# Designing a minibinder against RecX

The target is regulatory protein RecX from a Leptospiraceae bacterium.

Target sequence: MSGANYNFDQTDEPDAFVGTDAVMPVLERFLAYRERAVHEVRLYLRRKRLVPDRETEERIIADLIATRLLDDERFARNRAEYRRRNGRGPIQIKSELMGLNVDRSIVGRVLAEQPDAEMRTIALQLLEKRCRRYDPDDPNTPARLKKYLLSRGYSFSLIESAWREFTNREQDTV

Starting binder: DNPELREEVERNIDEVMDVYESLDDSKKARYGFLYRLAKAYRRKLRSRSSSPFIAFVPRIVRELLEFLKEERD

Computed backbone of the complex, before any changes:
């Protein structure tokens, strides 16, 4: 045994903010790359086998929450805004947040805050870009465009609203 | 990217570091990880590395600053 792995200093001194010296550099890189949900950090600690037991895992998580480094409501708002501006509809955003184990009440509040007018404008822009891929005279083109928005996670009501405005802009050319 | 937002975030990171340095020795030992993370954020901000990073950093940095100010008091 060439290495001394005893960290008895931690048992005799005030607790360090977060886990052992071996854990902290790895966590620092993980957190510095991008914002994380609590569940992501929990899975990361387990997958990398960074902690010896669940008690240590929960202490690290609690310290990260107490210092505001982890906050699932902040995370959900930031992620939803980012996804929305990149053209993802509310249904996909909800699915992503639920899959990251964000609390259901948080997900509900974040989705309720989404600006309907902005979502419709983004959906309309997606239609205007996507329609260039299809023959406007093909009778299947409307169904393909609506299916495209559905696959992006837009609700039927948003699709119908965006479609109505899209077709109104096209009526003068028919 | 927004140069004004980048400059504001960098000033707030610098303030996080200043407030950390004003903590007593016990709290400096406890919160040294926060100081190192703030330095890592500043490095990524200067490197122009990724837009997902920029989307979340301003809020996290403001909240870290508030936390450290409360601990100083």
């Amino acid at each position: 045994m060439s290495g001394a792995n005893y960290n008895f200093d931690q048992t005799d001194e005030p607790d360090a903010f977060v886990g052992t010296d071996a854990v902290m550099p790895v966590l620092e890189r993980f957190l510095a790359y991008r914002e994380r949900a609590v569940h992501e950090v929990r899975l990361y600690l387990r997958r990398k086998r960074l902690v010896p037991d669940r008690e240590t895992e929960e202490r690290i998580i609690a310290d990260l929450i107490a210092t505001r480094l982890l906050d699932d409501e902040r995370f959900a708002r930031n992620r939803a805004e980012y996804r929305r501006r990149n053209g993802r509809g509310p249904i996909q955003i909800k699915s992503e947040l639920m899959g990251l184990n964000v609390d259901r009440s948080i997900v509900g509040r974040v989705l309720a805050e989404q600006p309907d007018a902005e979502m419709r404008t983004i959906a309309l822009q997606l239609l205007e870009k996507r329609c260039r891929r299809y023959d406007p005279d093909d009778p299947n083109t409307p169904a393909r465009l609506k299916k495209y928005l559905l696959s992006r996670g837009y609700s039927f009501s948003l699709i119908e609203s965006a479609w109505r405005e899209f077709t109104n802009r096209e009526q003068d050319t028919v | 990217d927004n140069p004004e937002l980048r400059e504001e975030v960098e000033r707030n990171i610098d303030e996080v570091m200043d407030v950390y340095e004003s903590l007593d020795d016990s709290k400096k030992a406890r919160y040294g990880f926060l100081y190192r993370l703030a330095k890592a954020y500043r490095r990524k901000l200067r490197s122009r590395s990724s837009s997902p990073f920029i989307a979340f950093v301003p809020r996290i940095v403001r909240e870290l600053l508030e936390f450290l100010k409360e601990e100083r008091d």

Every structure and every effect on binding described here comes from computation, not experiment.

## The binder's second and third helices

Q: The binder's R36 forms a salt bridge with target E28. With R36K, would the model predict a poorer binder?

A: Yes, a far poorer one, and the starting design remains the template. The variant cannot be placed reliably on the target. Lysine keeps the positive charge, and there are no contacts to explain the result.

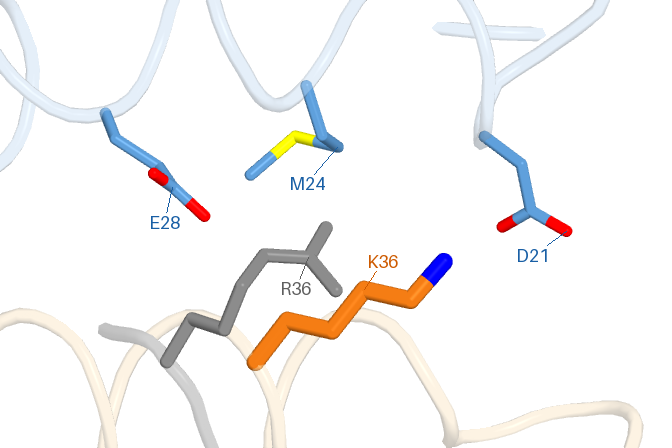
R36K near target D21, M24 and E28, with the old side chain gray, the new one orange and target residues blue. The close-ups each come from a single predicted structure, whose polar contacts are dashed; the text goes by what most predictions agree on, which may be fewer bonds.

Q: The binder's I60 rests against target E35 and R74. Would the I60D variant be predicted to bind more weakly than the template, or more strongly?

A: Much more weakly, so I60 stays. D60 touches R74 and hydrogen-bonds to target N78, but brings its negative charge close to E35. The binder shifts and loses contacts with target F17. Repulsion and the loss of a hydrophobic side chain are plausible causes.

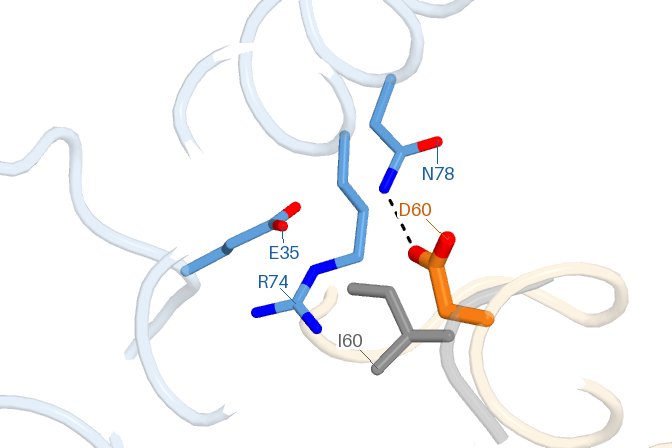
I60D near target E35, R74 and N78, with the old binder laid onto the new pose.

Q: Binder Y41 touches target A32, and I60 lies between target E35 and R74. How would Y41R with I60V change modelled engagement?

A: The pair weakens it and is dropped. R41 keeps the A32 contact and hydrogen-bonds to the backbone of target L31, while V60 keeps isoleucine's partners. Contacts with target F17 and L27 are lost elsewhere, but neither swap can be blamed alone.

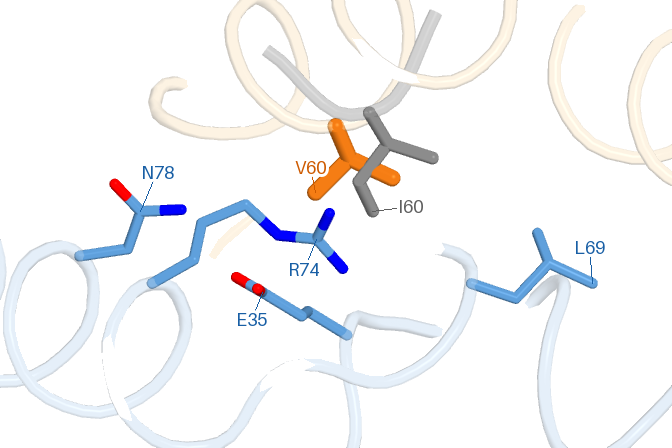
I60V near target E35, L69, R74 and N78.

Q: The binder's L34 contacts target F17, T67 and L69. Does L34E hurt or help predicted binding?

A: Neither, and the template stands. E34 still meets T67 and L69 and hydrogen-bonds to T67, while the binder loses contacts with F17. The new bond may offset that loss, or F17 may matter little.

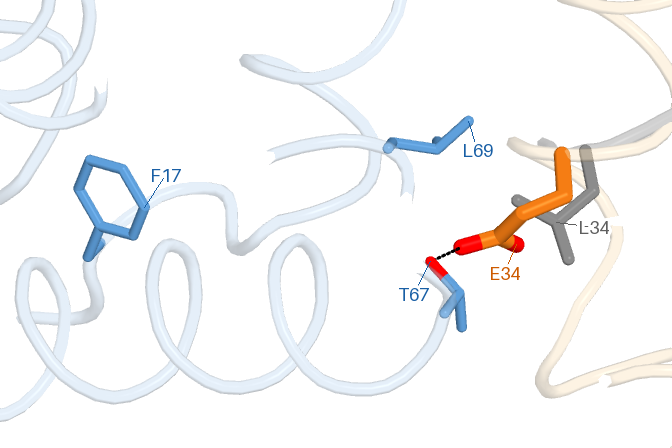
L34E near target F17, T67 and L69.

## Around target R74 and Y82

Q: Binder E63 touches target R68 and forms a salt bridge with R74, close to the target's like-charged D71. What happens to computed binding with E63D?

A: It improves, and this variant becomes the template. D63 forms salt bridges with both R68 and R74, although D71 remains nearby. The shorter side chain probably holds its carboxylate where the arginines can share it.

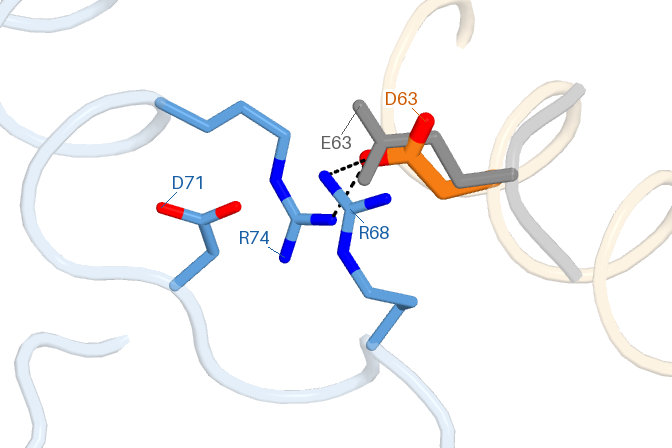
E63D near target R68, D71 and R74.

Q: In this template, binder P52 touches target Y82, and binder F56 touches target E35. Is P52L with F56S expected to increase affinity?

A: Yes, an increase is expected, and both are carried forward. L52 reaches target R34 and R79 as well as Y82, while S56 meets E35 and N78. Binder S51 now hydrogen-bonds to Y82 and binder A55 settles against it, as contacts with target F17 fall away. A closer fit around Y82 may explain the gain, which belongs to the pair.

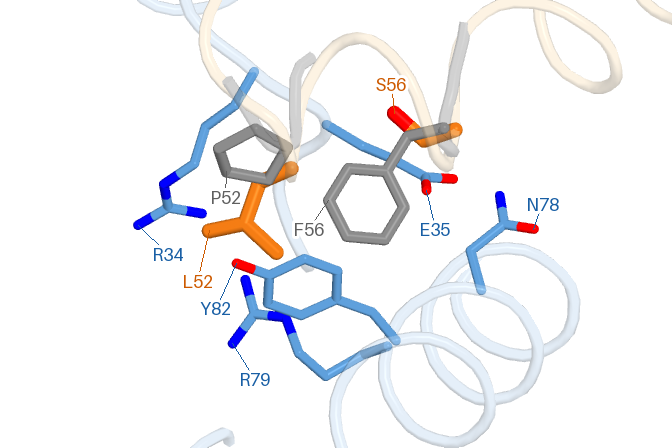
P52L and F56S near target R34, E35, N78, R79 and Y82.

## Along the second helix

Q: The binder's A40 only grazes target A32. Suppose A40R were present: would the modelled binder be poorer?

A: No, about as good as before, and A40 stays. R40 lies against target E28 and A32 but also approaches the target's positive R29. Added contact and repulsion may cancel.

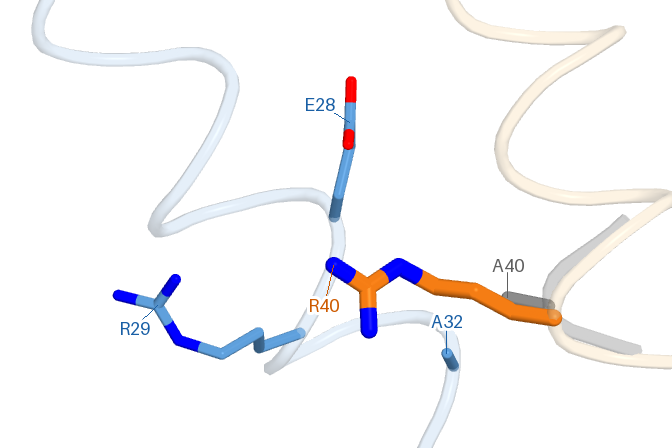
A40R near target E28, R29 and A32.

Q: Binder A29 has no lasting contact with the target. Would the A29R variant be predicted to bind more weakly or more strongly?

A: Probably neither, so the template is unchanged. The arginine finds no steady partner either, which likely leaves its charge with little to contribute.

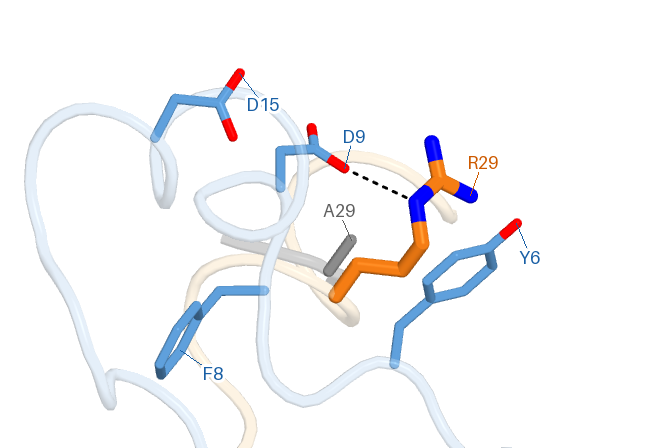
A29R near target Y6, F8, D9 and D15.

## Across both helices

Q: Binder G32 makes no regular target contact, S51 hydrogen-bonds to target Y82, R59 lies against target R74, and F67 touches target A66 and T67. How would G32E, S51E, R59S and F67L together change modelled engagement?

A: They strengthen it, and all four enter the template. E32 remains without a partner. E51 keeps the bond to Y82 and also rests against it, S59 touches R74 and hydrogen-bonds to target N78, and L67 meets target T67 and R68. Binder R43 gains a salt bridge with target E28. Removing a positive charge beside R74 could help, but no swap is tested alone.

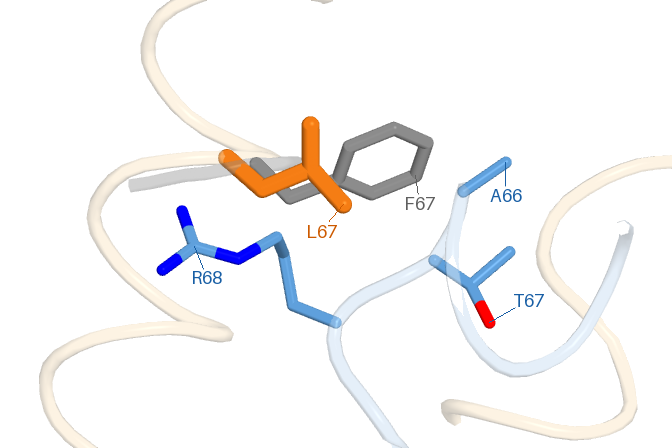
F67L near target A66, T67 and R68.

Q: Binder S26 has no steady partner, R30 touches target D15, E51 bonds to target Y82, and D63 bridges target R68 and R74. Does combining S26N, R30K, E51F and D63N hurt or help predicted binding?

A: It hurts badly, and the set is discarded. N26 and K30 make no lasting contact. F51 touches Y82 but cannot hydrogen-bond to it, and neutral N63 touches R68 with no salt bridges. Those lost polar interactions are likely contributors, though their shares are unknown.

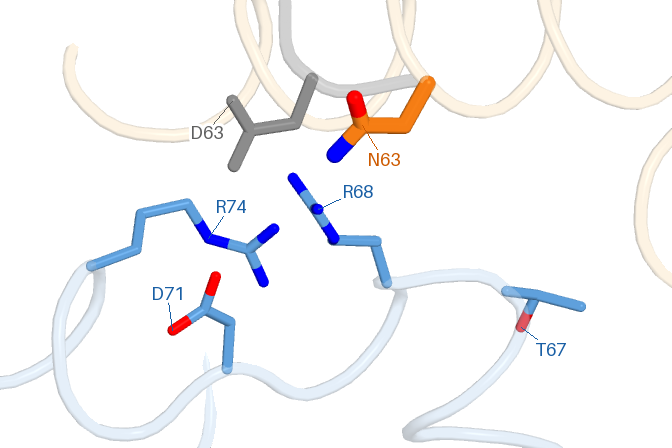
D63N near target T67, R68, D71 and R74.

Q: Binder A29 has no steady partner, E51 bonds to target Y82, F53 touches target Y33, and L64 nestles against target R68 and L69. What happens to computed binding with A29E, E51P, F53Y and L64N?

A: It gets much weaker, so the template stands. E29 finds no partner, and Y53 touches target A32 as well as Y33. P51 meets Y82 without a hydrogen bond, while N64 only brushes target T67, R68 and L69. The missing bond and looser hydrophobic fit may both count.

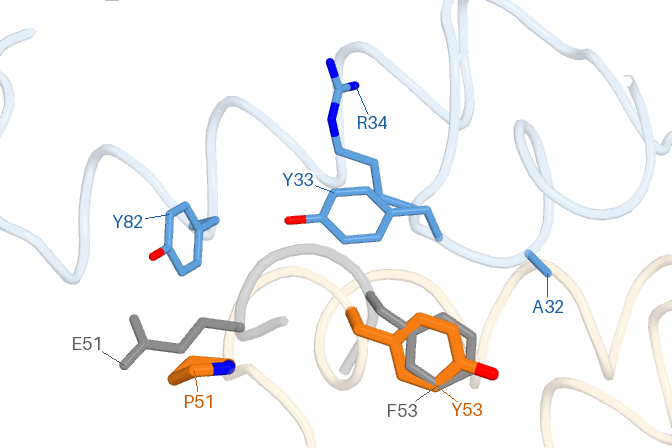
F53Y and E51P near target A32, Y33, R34 and Y82.

Q: Binder R30 touches target D15, L52 contacts target R34, R79 and Y82, F53 meets target Y33, and D63 bridges target R68 and R74. Are R30L, L52M, F53R and D63E together expected to increase affinity?

A: No, a large decrease is expected, and none is kept. L30 touches target A16, M52 has no steady contact, and R53 lies against target Y33 and R34. E63 bridges only R74, and binder E51 loses its bond to Y82. The earlier comparison at position 63 suggests glutamate accounts for part of the decline.

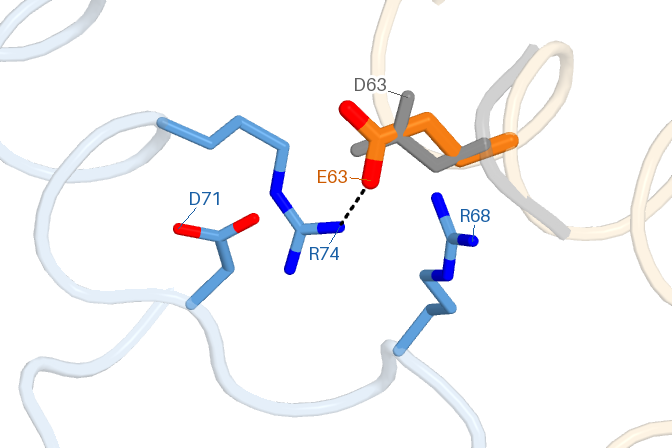
D63E near target R68, D71 and R74.

## Around target E28 and L69

Q: Binder R36 still forms its salt bridge with target E28. With R36Q, would the model predict a poorer binder?

A: No, about as good as before, and R36 stays. Q36 hardly reaches E28, so this bridge appears dispensable here, perhaps because binder R43 also pairs with E28 in this template. The poor prediction for lysine in the starting design remains unexplained.

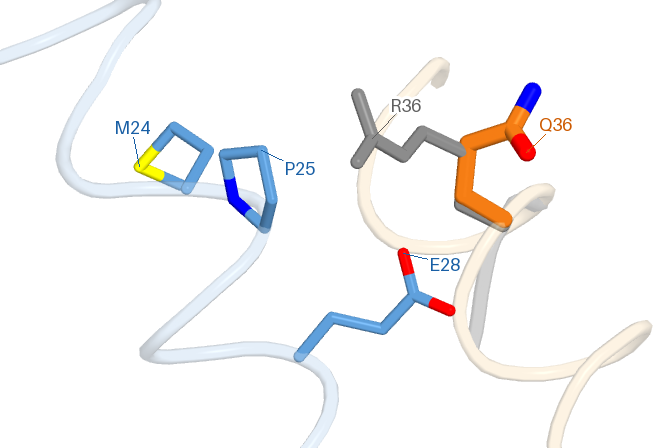
R36Q near target M24, P25 and E28.

Q: Binder L37 sits among target E28, L31, A32 and L69, while E51 bonds to target Y82. Would the variant with L37F and E51I be predicted to bind more weakly or more strongly?

A: More weakly, most likely, so it is set aside. F37 keeps leucine's partners except E28, and I51 has no lasting contact. Binder A55 also leaves Y82, and L52 leaves target R79. Loosening around Y82 may be responsible, though the larger ring at 37 could contribute.

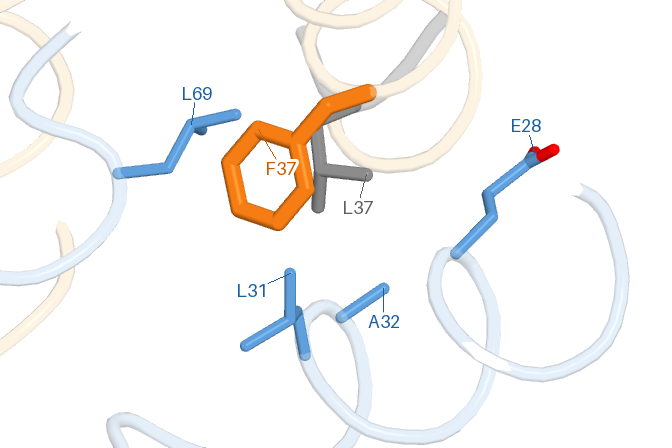
L37F near target E28, L31, A32 and L69.

Q: Binder L52 touches target R34, R79 and Y82, and I60 rests against target E35 and R74. How would L52Q with I60H change modelled engagement?

A: The pair weakens it and is not kept. Q52 retains only Y82, and binder E51 loses its bond there. H60 leaves E35, touches target L69, and hydrogen-bonds to R74 and the backbone of R68. These bonds apparently do not repay the loss of hydrophobic side chains, though the swaps cannot be separated.

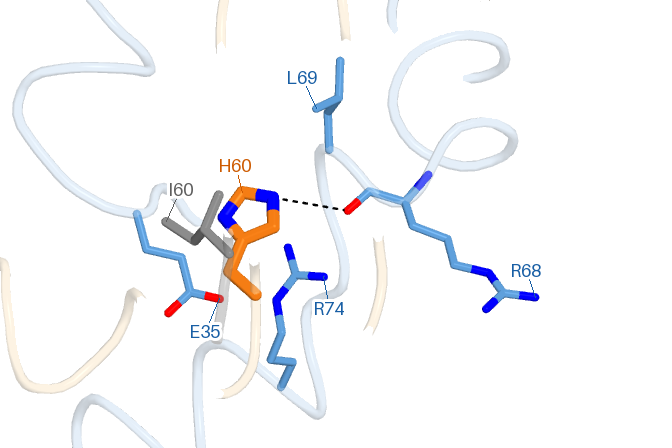
I60H near target E35, R68, L69 and R74.

## What RecX wants from a binder

The best design carries G32E, S51E, P52L, F56S, R59S, E63D and F67L. It is predicted to bind far better than the starting design, with a confidently modelled interface.

Final binder: DNPELREEVERNIDEVMDVYESLDDSKKARYEFLYRLAKAYRRKLRSRSSELFIASVPSIVRDLLELLKEERD

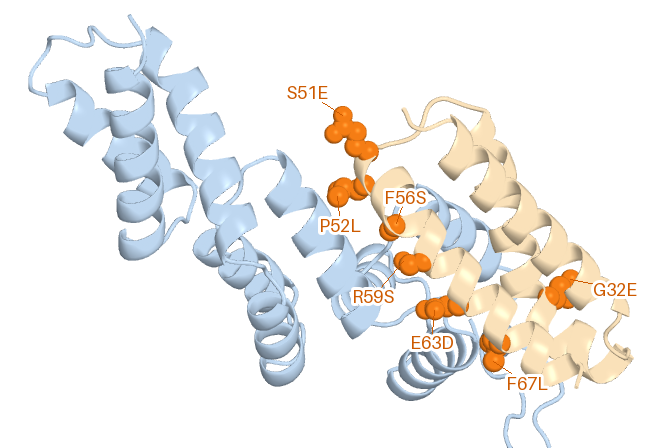
The whole final complex, with the target pale blue, the binder pale orange and the side chains that differ from the start as orange spheres.

The predictions favor aspartate at binder position 63, between target R68 and R74, the only gain traced to a single swap. Around target Y82, they favor a hydrogen-bonding side chain at 51 and leucine at 52, with small serines at 56 and 59 near target N78, although this evidence comes from combined swaps.

Hydrophobic side chains carry much of the remaining interface. Binder F33, never varied, and L37 cover the patch around target L31 and L69. Binder I60 lies between target E35 and R74, and L64 meets target R68 and L69. Binder R36 and R43 pair with target E28, though glutamine is tolerated at 36 in the final template. The single swaps at binder positions 29, 34 and 40 make little predicted difference.

The predictions argue against aspartate at 60 and, in the starting design, lysine at 36. With less certainty, they also disfavor removing the charge at 63, giving up the hydrogen bond to target Y82, or putting polar residues at 52 and 64.